The target is the bacterial protein CbiL.

Target sequence: MSTTGKLFGIGVGPGDPELLTLKAVRTINEADVIFTAASTKNSYSLAVEIARPHITKGTDICSLSFPMIKDKVESKAAWDNNARKIAAVLEQGKKAAFLTLGDPMTYSTYGYVLKSLKAVMPHAVVETIPGITSFHAAAARLNRTLVEAEESLLITSGAYGGEPLRKSMDGVENVVLLKAYKNTADINTALQDAGMMEKAVAVSKCGRDGEKIIHDLTDLEARKPDYWTLILAGK

Starting nanobody, numbered sequentially along its chain: QVQLVESGGALVQPGGSLRLSCAASGFTLSGYGMRWYRQAPGKEREWVAGMNFLGNGTSYEDSVKGRFTISRDDARNTVYLQMNSLKPEDTAVYYCNVKGKTEYWGQGTQVTVSS

A model of the two together, with the target as the first chain:
């Protein structure tokens, strides 16, 4: 009988530890090894911070570096190396958890981890536990629906301004712009042109210390918002 | 046969220092998480310090942070616990521990901090 371990991909939610799911809490508590993603510039993980009350003392916590490298060959080598580290834990028969801020299947490094692990260890046993996304938490915080009836919802990035909205706004009544922390004048122009500015609200650091709710989006141009800023908007 | 053997326990005065060693035989320490536990008379065994299986992350119980340091020498297949600024409440039997498919413990080494 095989004694191969299991990898759990776990969404820890957007910041508030009370938004962890019951299944996430149990699985984190039972894990032998906790993995988290870190950039080369930041080895500390917010996902671990959120989960920390449920991590058993003495559990291995391992940061995996996922370098932001444009060279595809070097990037693949780094991802394959990370997958081999995870595989080594599973070969020991251990339960491993890979923690993801928000939800593992939405704008997350977990998808790349899963692909790389399957390439190295095709028979790896994997289970994924969803988490509350930042935009679901923000909508709930505001008591505001994201989309209703037969309407459509666009979820996209504001990191490079309003262009993703301009390309996709036809036929869409509701928008979530993630990473709305720079190019904010361009974002505001796109929202205005789409007729979405009146109902637009920005939320920074939802559910965490320093949370801000910004109803007048011209404030985003006056003061640079936090990296963790999103905009909910609609017609 | 997998074996962990602790050594270096001694009687030392408050404020003193000790280095504990945990020599492994029957397996190679690299690739495994290593942990130190301690047990004072009449108390439950408690986790003290850990090093993750990559050797690039360490963690410590709050009461020992800044005073204790875990390290590993792969060439000697040995884990160390450097204990500085020792206090009477650090008096305990210290155990090293590794967990793979099976969990292994050493026999323990006695540390006594007393004037």
């Amino acid at each position: 009988m095989s004694t191969t371990g299991k990898l759990f991909g776990i969404g820890v939610g957007p910041g508030d530890p009370e938004l962890l799911t019951l299944k996430a809490v149990r699985t984190i508590n039972e894990a032998d090894v906790i993995f988290t993603a870190a950039s080369t510039k930041n080895s500390y993980s917010l996902a671990v911070e959120i989960a920390r009350p449920h991590i058993t003392k003495g559990t291995d916590i391992c940061s995996l570096s996922f370098p932001m490298i444009k060279d595809k060959v070097e990037s693949k080598a780094a991802w394959d190396n990370n997958a081999r580290k995870i595989a080594a834990v599973l070969e020991q028969g251990k339960k491993a958890a890979f923690l993801t801020l928000g939800d593992p299947m939405t704008y997350s490094t977990y998808g790349y981890v899963l692909k790389s692990l399957k390439a190295v260890m095709p028979h790896a046993v994997v289970e994924t536990i969803p988490g509350i996304t930042s935009f679901h938490a923000a909508a709930a915080r505001l008591n505001r629906t994201l989309v209703e009836a037969e309407e459509s919802l666009l979820i996209t990035s504001g990191a490079y301004g309003g262009e993703p909205l301009r390309k996709s706004m036809d036929g869409v009544e509701n928008v979530v712009l993630l990473k709305a922390y720079k190019n904010t004048a361009d974002i505001n122009t796109a929202l205005q042109d789409a007729g979405m500015m009146e109902k637009a609200v920005a939320v920074s650091k939802c559910g965490r210390d320093g949370e801000k709710i910004i109803h007048d989006l011209t404030d985003l141009e006056a003061r640079k918002p936090d990296y963790w800023t999103l905009i909910l908007a609609g017609k | 046969q997998v074996q962990l053997v602790e050594s270096g326990g001694a009687l030392v005065q408050p404020g003193g220092s000790l280095r504990l060693s945990c020599a492994a035989s029957g397996f190679t320490l690299s690739g495994y998480g290593m942990r130190w536990y301690r047990q004072a008379p009449g108390k439950e065994r408690e986790w003290v310090a850990g090093m993750n299986f990559l050797g690039n992350g360490t963690s410590y119980e709050d009461s020992v942070k800044g005073r204790f340091t875990i390290s590993r020498d792969d060439a000697r297949n040995t884990v160390y616990l450097q204990m500085n600024s020792l206090k009477p409440e650090d008096t305990a039997v210290y155990y090293c521990n590794v967990k793979g498919k099976t969990e292994y413990w050493g026999q323990g080494t006695q540390v006594t901090v007393s004037s």

Every structure and outcome below is a computational prediction, and none has been confirmed by experiment.

## Mutant 1: M51→Y + L54→T + K101→I

This variant is predicted to lose much of its affinity relative to the starting design, which serves as the template until a mutant improves on it. In the binder's CDR2, M51 only grazes target D60, while L54 rests against target C62 and K85. In CDR3, K101 lies against target Q92. The mutant has no reliable bound structure, and the damage cannot be assigned to any one substitution.

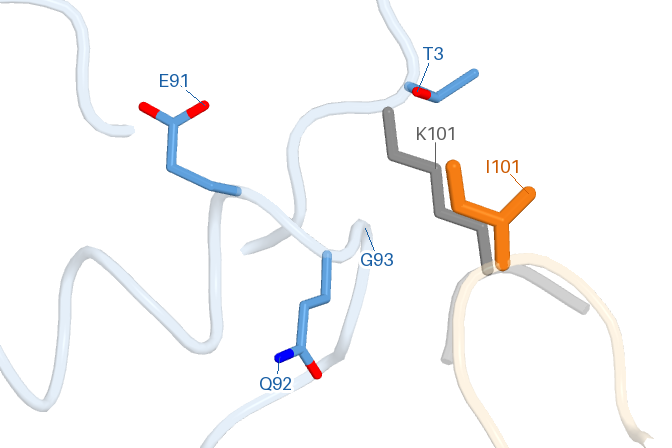
K101→I on the template's pose near target E91, Q92 and G93, with the old side chain in gray, the new one in orange and target residues in blue. Dashes in these pictures mark polar contacts in a single prediction; the text follows the consensus of the predictions, so the two can differ.

## Mutant 2: N52→Y

Compared with the template, the predicted binding outcome for N52→Y is a large loss. N52, in CDR2, nestles against target D60 and C62 and hydrogen-bonds to the backbone of target I61. A short amide is well suited to pairing with an exposed strand. Tyrosine is probably too bulky for that job, and no convincing complex emerges.

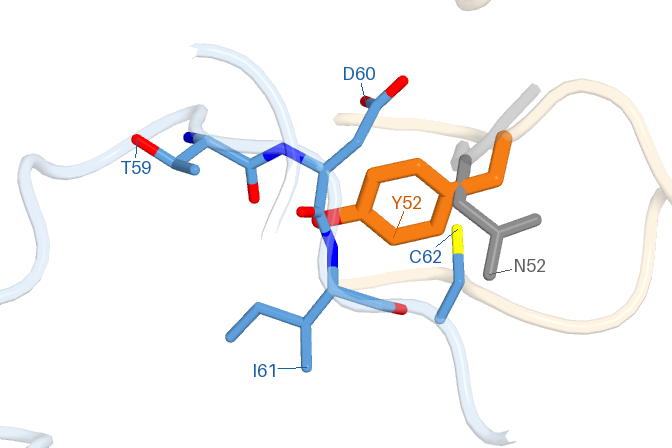
N52→Y on the template's pose, beside target D60, I61 and C62.

## Mutant 3: K99→D

Modelled engagement of the target wanes sharply with K99→D. In the template, this CDR3 lysine forms a salt bridge with target D32 and a backbone hydrogen bond to target K94. Aspartate reverses the charge, which would likely turn the attraction to D32 into repulsion.

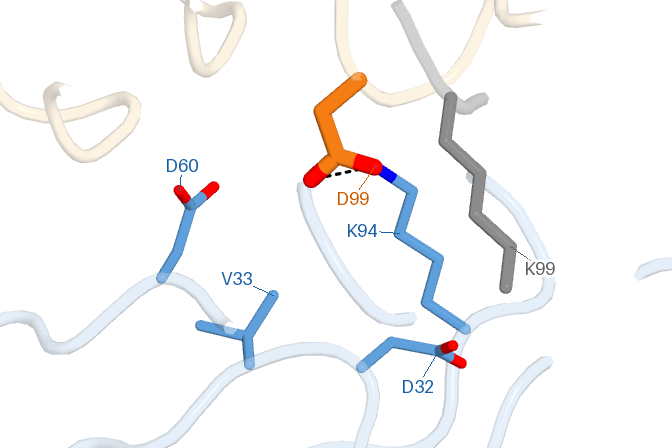
K99→D with target D32, V33, D60 and K94.

## Mutant 4: K99→L

The K99→L form is predicted to perform far worse than the template. Leucine brings no negative charge toward target D32, yet the binder still cannot be placed with any certainty. This suggests that avoiding repulsion is not enough, and that the salt bridge itself matters.

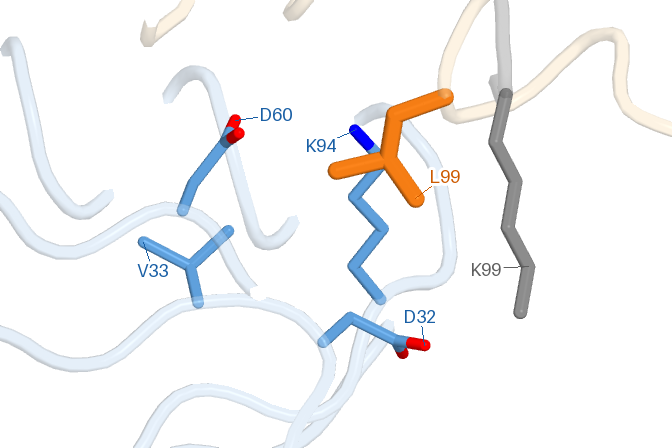
K99→L on the template's pose, near target D32 and K94.

## Mutant 5: L54→F + G57→E

As a result of L54→F + G57→E, much of the computed affinity is lost. Both positions sit in CDR2, where L54 meets target C62 and K85 and G57 makes no lasting contact. The aromatic ring may crowd the interface, or the loop may need glycine's flexibility. Without a trustworthy model of the complex, either remains possible.

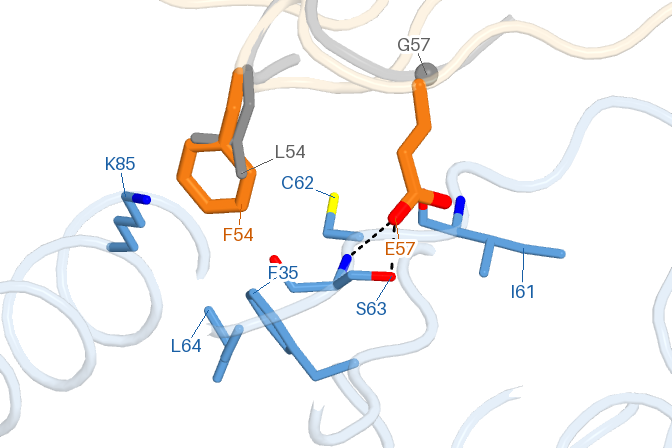
L54→F + G57→E with target F35, C62, S63 and K85.

## Mutant 6: Y32→Q + N52→H + K99→S

If these substitutions are applied to the template, binding is expected to go down steeply. They reach into every CDR: Y32 leans on target Q92, N52 bonds to the backbone of target I61, and K99 pairs with target D32. Serine cannot supply that salt bridge, which may be enough to explain the drop, though the other changes could contribute.

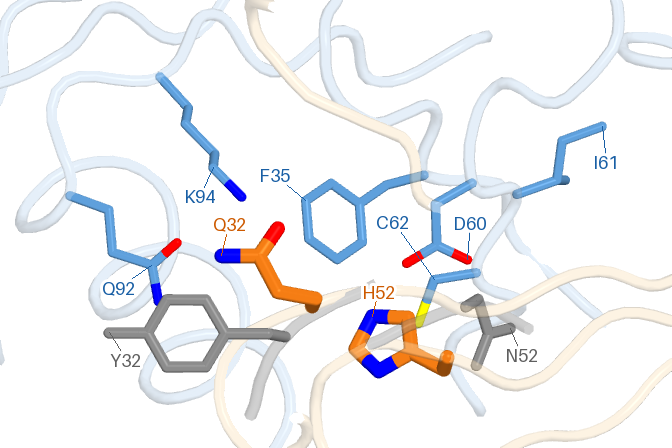
N52→H and Y32→Q with target D60, I61, C62 and Q92.

## Mutant 7: F53→L + K99→Y + E103→T

This variant is predicted to give up much of the template's affinity. F53, in CDR2, covers a hydrophobic patch made of target V33, F35, C62 and V89, whereas E103, in CDR3, has no consistent partner. The mutant's own contacts are uncertain. Losing the positive charge at binder position 99 is again a plausible cause, so the result says little about leucine at 53.

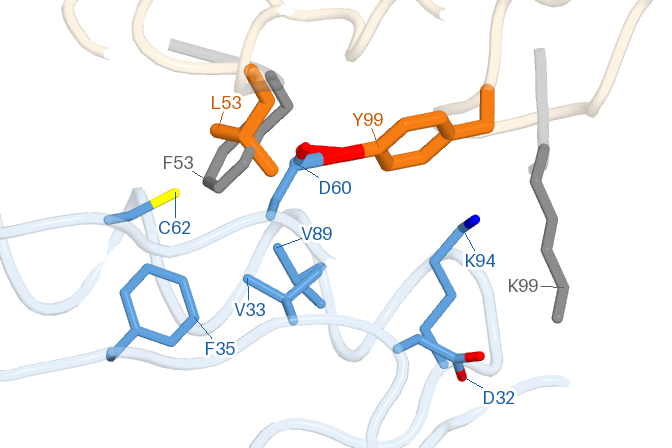
F53→L and K99→Y with target D32, V33, F35 and V89.

## Mutant 8: G33→A + G100→S

Set against the template, the predicted outcome for G33→A + G100→S is a loss, though a milder one. In CDR1, G33 merely brushes target D60, and alanine now presses against it. Meanwhile, binder N52 loses its packing against D60. In CDR3, serine at 100 skims target Q92 and K94 much as glycine does.

A methyl group cannot hydrogen-bond to a carboxylate, so the new contact may be a poor trade, although an effect of S100 cannot be excluded. The starting design remains the template.

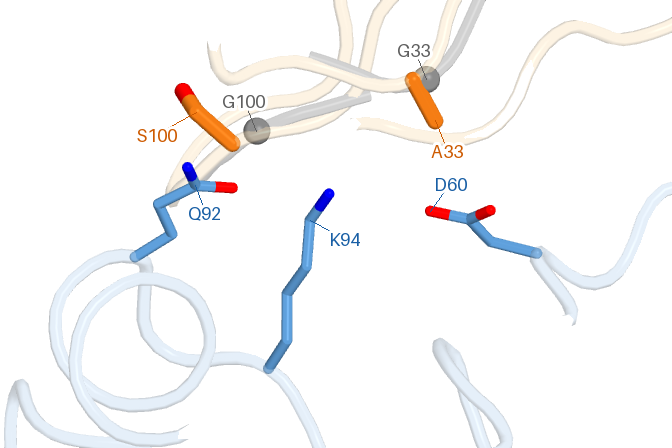
G33→A + G100→S with target D60, Q92 and K94.

## Mutant 9: R35→Y + L54→F

Predicted engagement of the target falls away steeply with R35→Y + L54→F. R35, in CDR1, lies against G58 in a target loop, and tyrosine replaces its flexible, charged side chain with a neutral ring. No dependable bound arrangement results. Phenylalanine at 54 also features in mutant 5, hinting that it fits poorly against target C62 and K85, but neither mutant tests it alone.

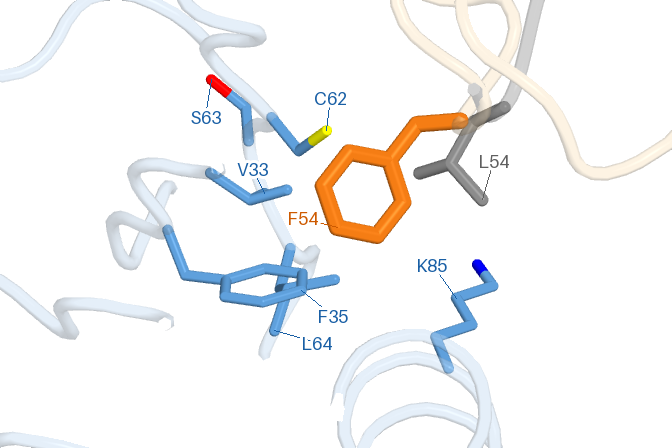
L54→F on the template's pose, near target F35, C62, L64 and K85.

## Mutant 10: Y32→P + N52→S

Against the target, the Y32→P + N52→S form is computed to fare much worse than the template. Proline removes the ring that rests on target Q92 and constrains the CDR1 backbone. Serine keeps binder position 52 polar but may be too short to reach the backbone of target I61. Either change could account for the poorly defined complex.

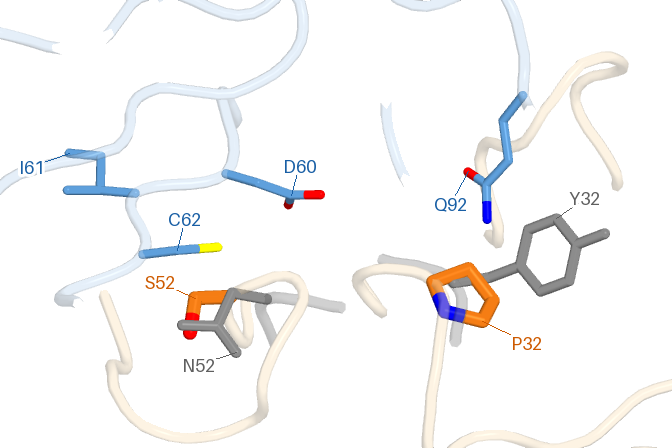
Y32→P + N52→S with target D60, I61, C62 and Q92.

## Mutant 11: R35→K + F53→I + L54→I

This variant is predicted to gain affinity for the target. Where R35 simply rests on target G58, K35 hydrogen-bonds to its backbone. I53 keeps the contacts with target V33 and V89 and the backbone hydrogen bond to D60, while giving up F35 and C62 and picking up K94. I54 meets target C62 and K85 just as leucine does, and the unchanged binder N56 gains a hydrogen bond to the backbone of target S63.

The compact, branched isoleucines may let CDR2 settle better along the target strand, but their contribution cannot be separated from the lysine's. All three substitutions go into the new template.

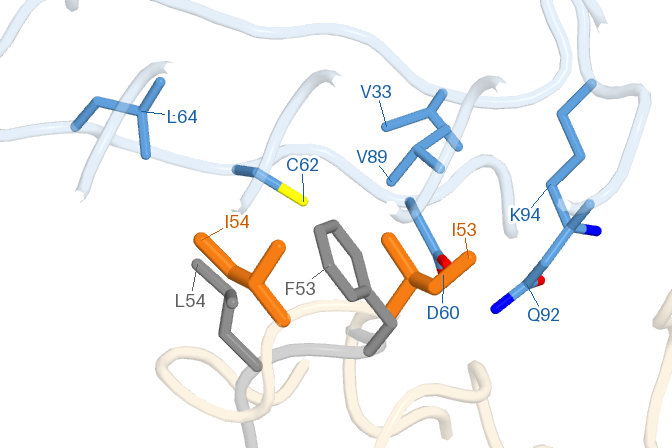
F53→I and L54→I with target V33, D60, C62, V89 and K94.

## Mutant 12: G33→S

If G33→S is applied to the new template, binding is expected to go up. Glycine hardly reaches target D60, but serine hydrogen-bonds to it, and binder G100 gains a backbone hydrogen bond to target K94. A small hydroxyl plausibly suits the aspartate better than the methyl group tried in mutant 8. S33 joins the template.

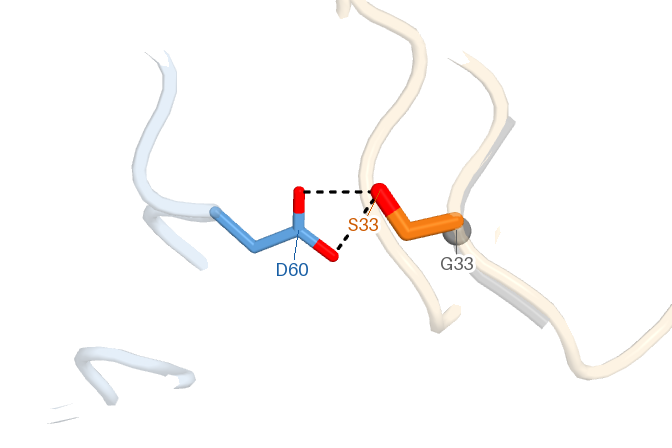
G33→S beside target D60.

## Mutant 13: S33→H

With S33→H, a large part of the predicted affinity is lost. The substitution removes the hydroxyl that bonds to target D60, and the binder no longer docks convincingly. Histidine can also donate a hydrogen bond, so the likelier problem is fitting its ring into a space that accommodates glycine or serine.

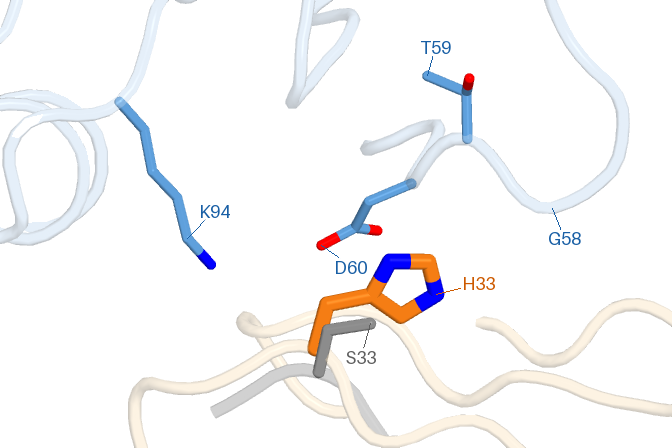
S33→H with target G58, T59, D60 and K94.

## Mutant 14: Y32→F + K35→I + N52→R

The modelled binding outcome here is a heavy loss relative to the template. Phenylalanine retains a ring that could lie on target Q92, but the other substitutions are more drastic. Isoleucine's side chain cannot reproduce the bond from K35 to target G58, and arginine is much longer than the asparagine that fits against target D60, I61 and C62. The result is consistent with a need for N52, without isolating it.

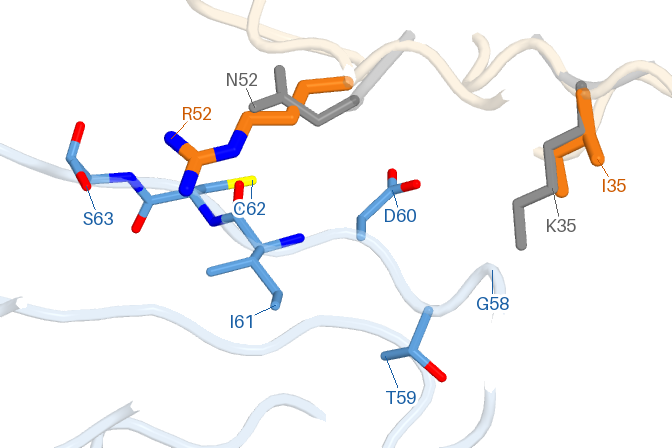
N52→R and K35→I on the template's pose, near target G58, D60, I61 and C62.

## Mutant 15: Y32→S + K99→R

Predicted engagement of the target strengthens with Y32→S + K99→R. Arginine preserves the salt bridge to target D32, unlike the earlier replacements at 99, although it sits close to the similarly charged target K94. Binder S32 gives up tyrosine's contact with target Q92 and finds no stable substitute. Elsewhere, binder S33 loses its hydrogen bond to target D60, and I53 no longer touches target K94.

These contacts do not explain the gain, and neither substitution can be credited alone. Both are carried forward.

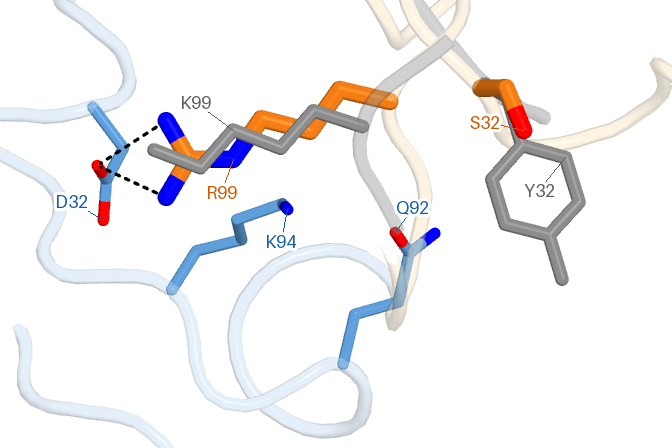
Y32→S + K99→R with target D32, Q92 and K94.

## What CbiL wants from a binder

The best design overall is mutant 15, which carries Y32→S + G33→S + R35→K + F53→I + L54→I + K99→R. It is predicted to bind far better than the starting nanobody, with a confidently modelled interface.

Final sequence: QVQLVESGGALVQPGGSLRLSCAASGFTLSGSSMKWYRQAPGKEREWVAGMNIIGNGTSYEDSVKGRFTISRDDARNTVYLQMNSLKPEDTAVYYCNVRGKTEYWGQGTQVTVSS

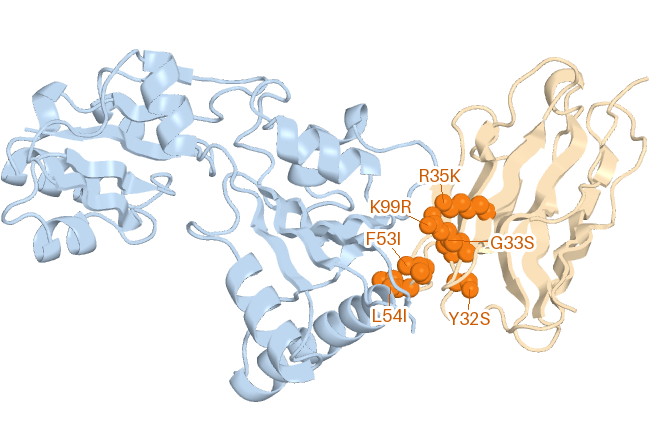
The whole final complex, with the target in pale blue, the binder in pale orange and side chains that differ from the start as orange spheres.

The predictions favor a binder that hydrogen-bonds to the target's exposed backbone, with K35 reaching target G58, N52 reaching I61 and N56 reaching S63. They also favor a positive side chain at binder position 99, either lysine or arginine, opposite target D32. Medium-sized hydrophobic residues suit CDR2, where I53 covers target V33 and V89 and I54 lies against target C62 and K85. Binder position 33 prefers something small, and serine helps there even though its bond to target D60 is absent from the final model.

Around this core, binder G31 and K101 contact target Q92, and G100 bonds to target K94. From the framework, W47 rests on target G58 and E61 forms a salt bridge with target K57. None of these supporting positions is tested on its own.

The predictions argue most clearly against removing or reversing the charge at 99 and against placing a bulky ring at 33 or 52. Every mutant that replaces N52 fares much worse, so asparagine is the safest choice there. Phenylalanine at 54 and uncharged residues at 35 also look risky, though that evidence comes only from combined substitutions.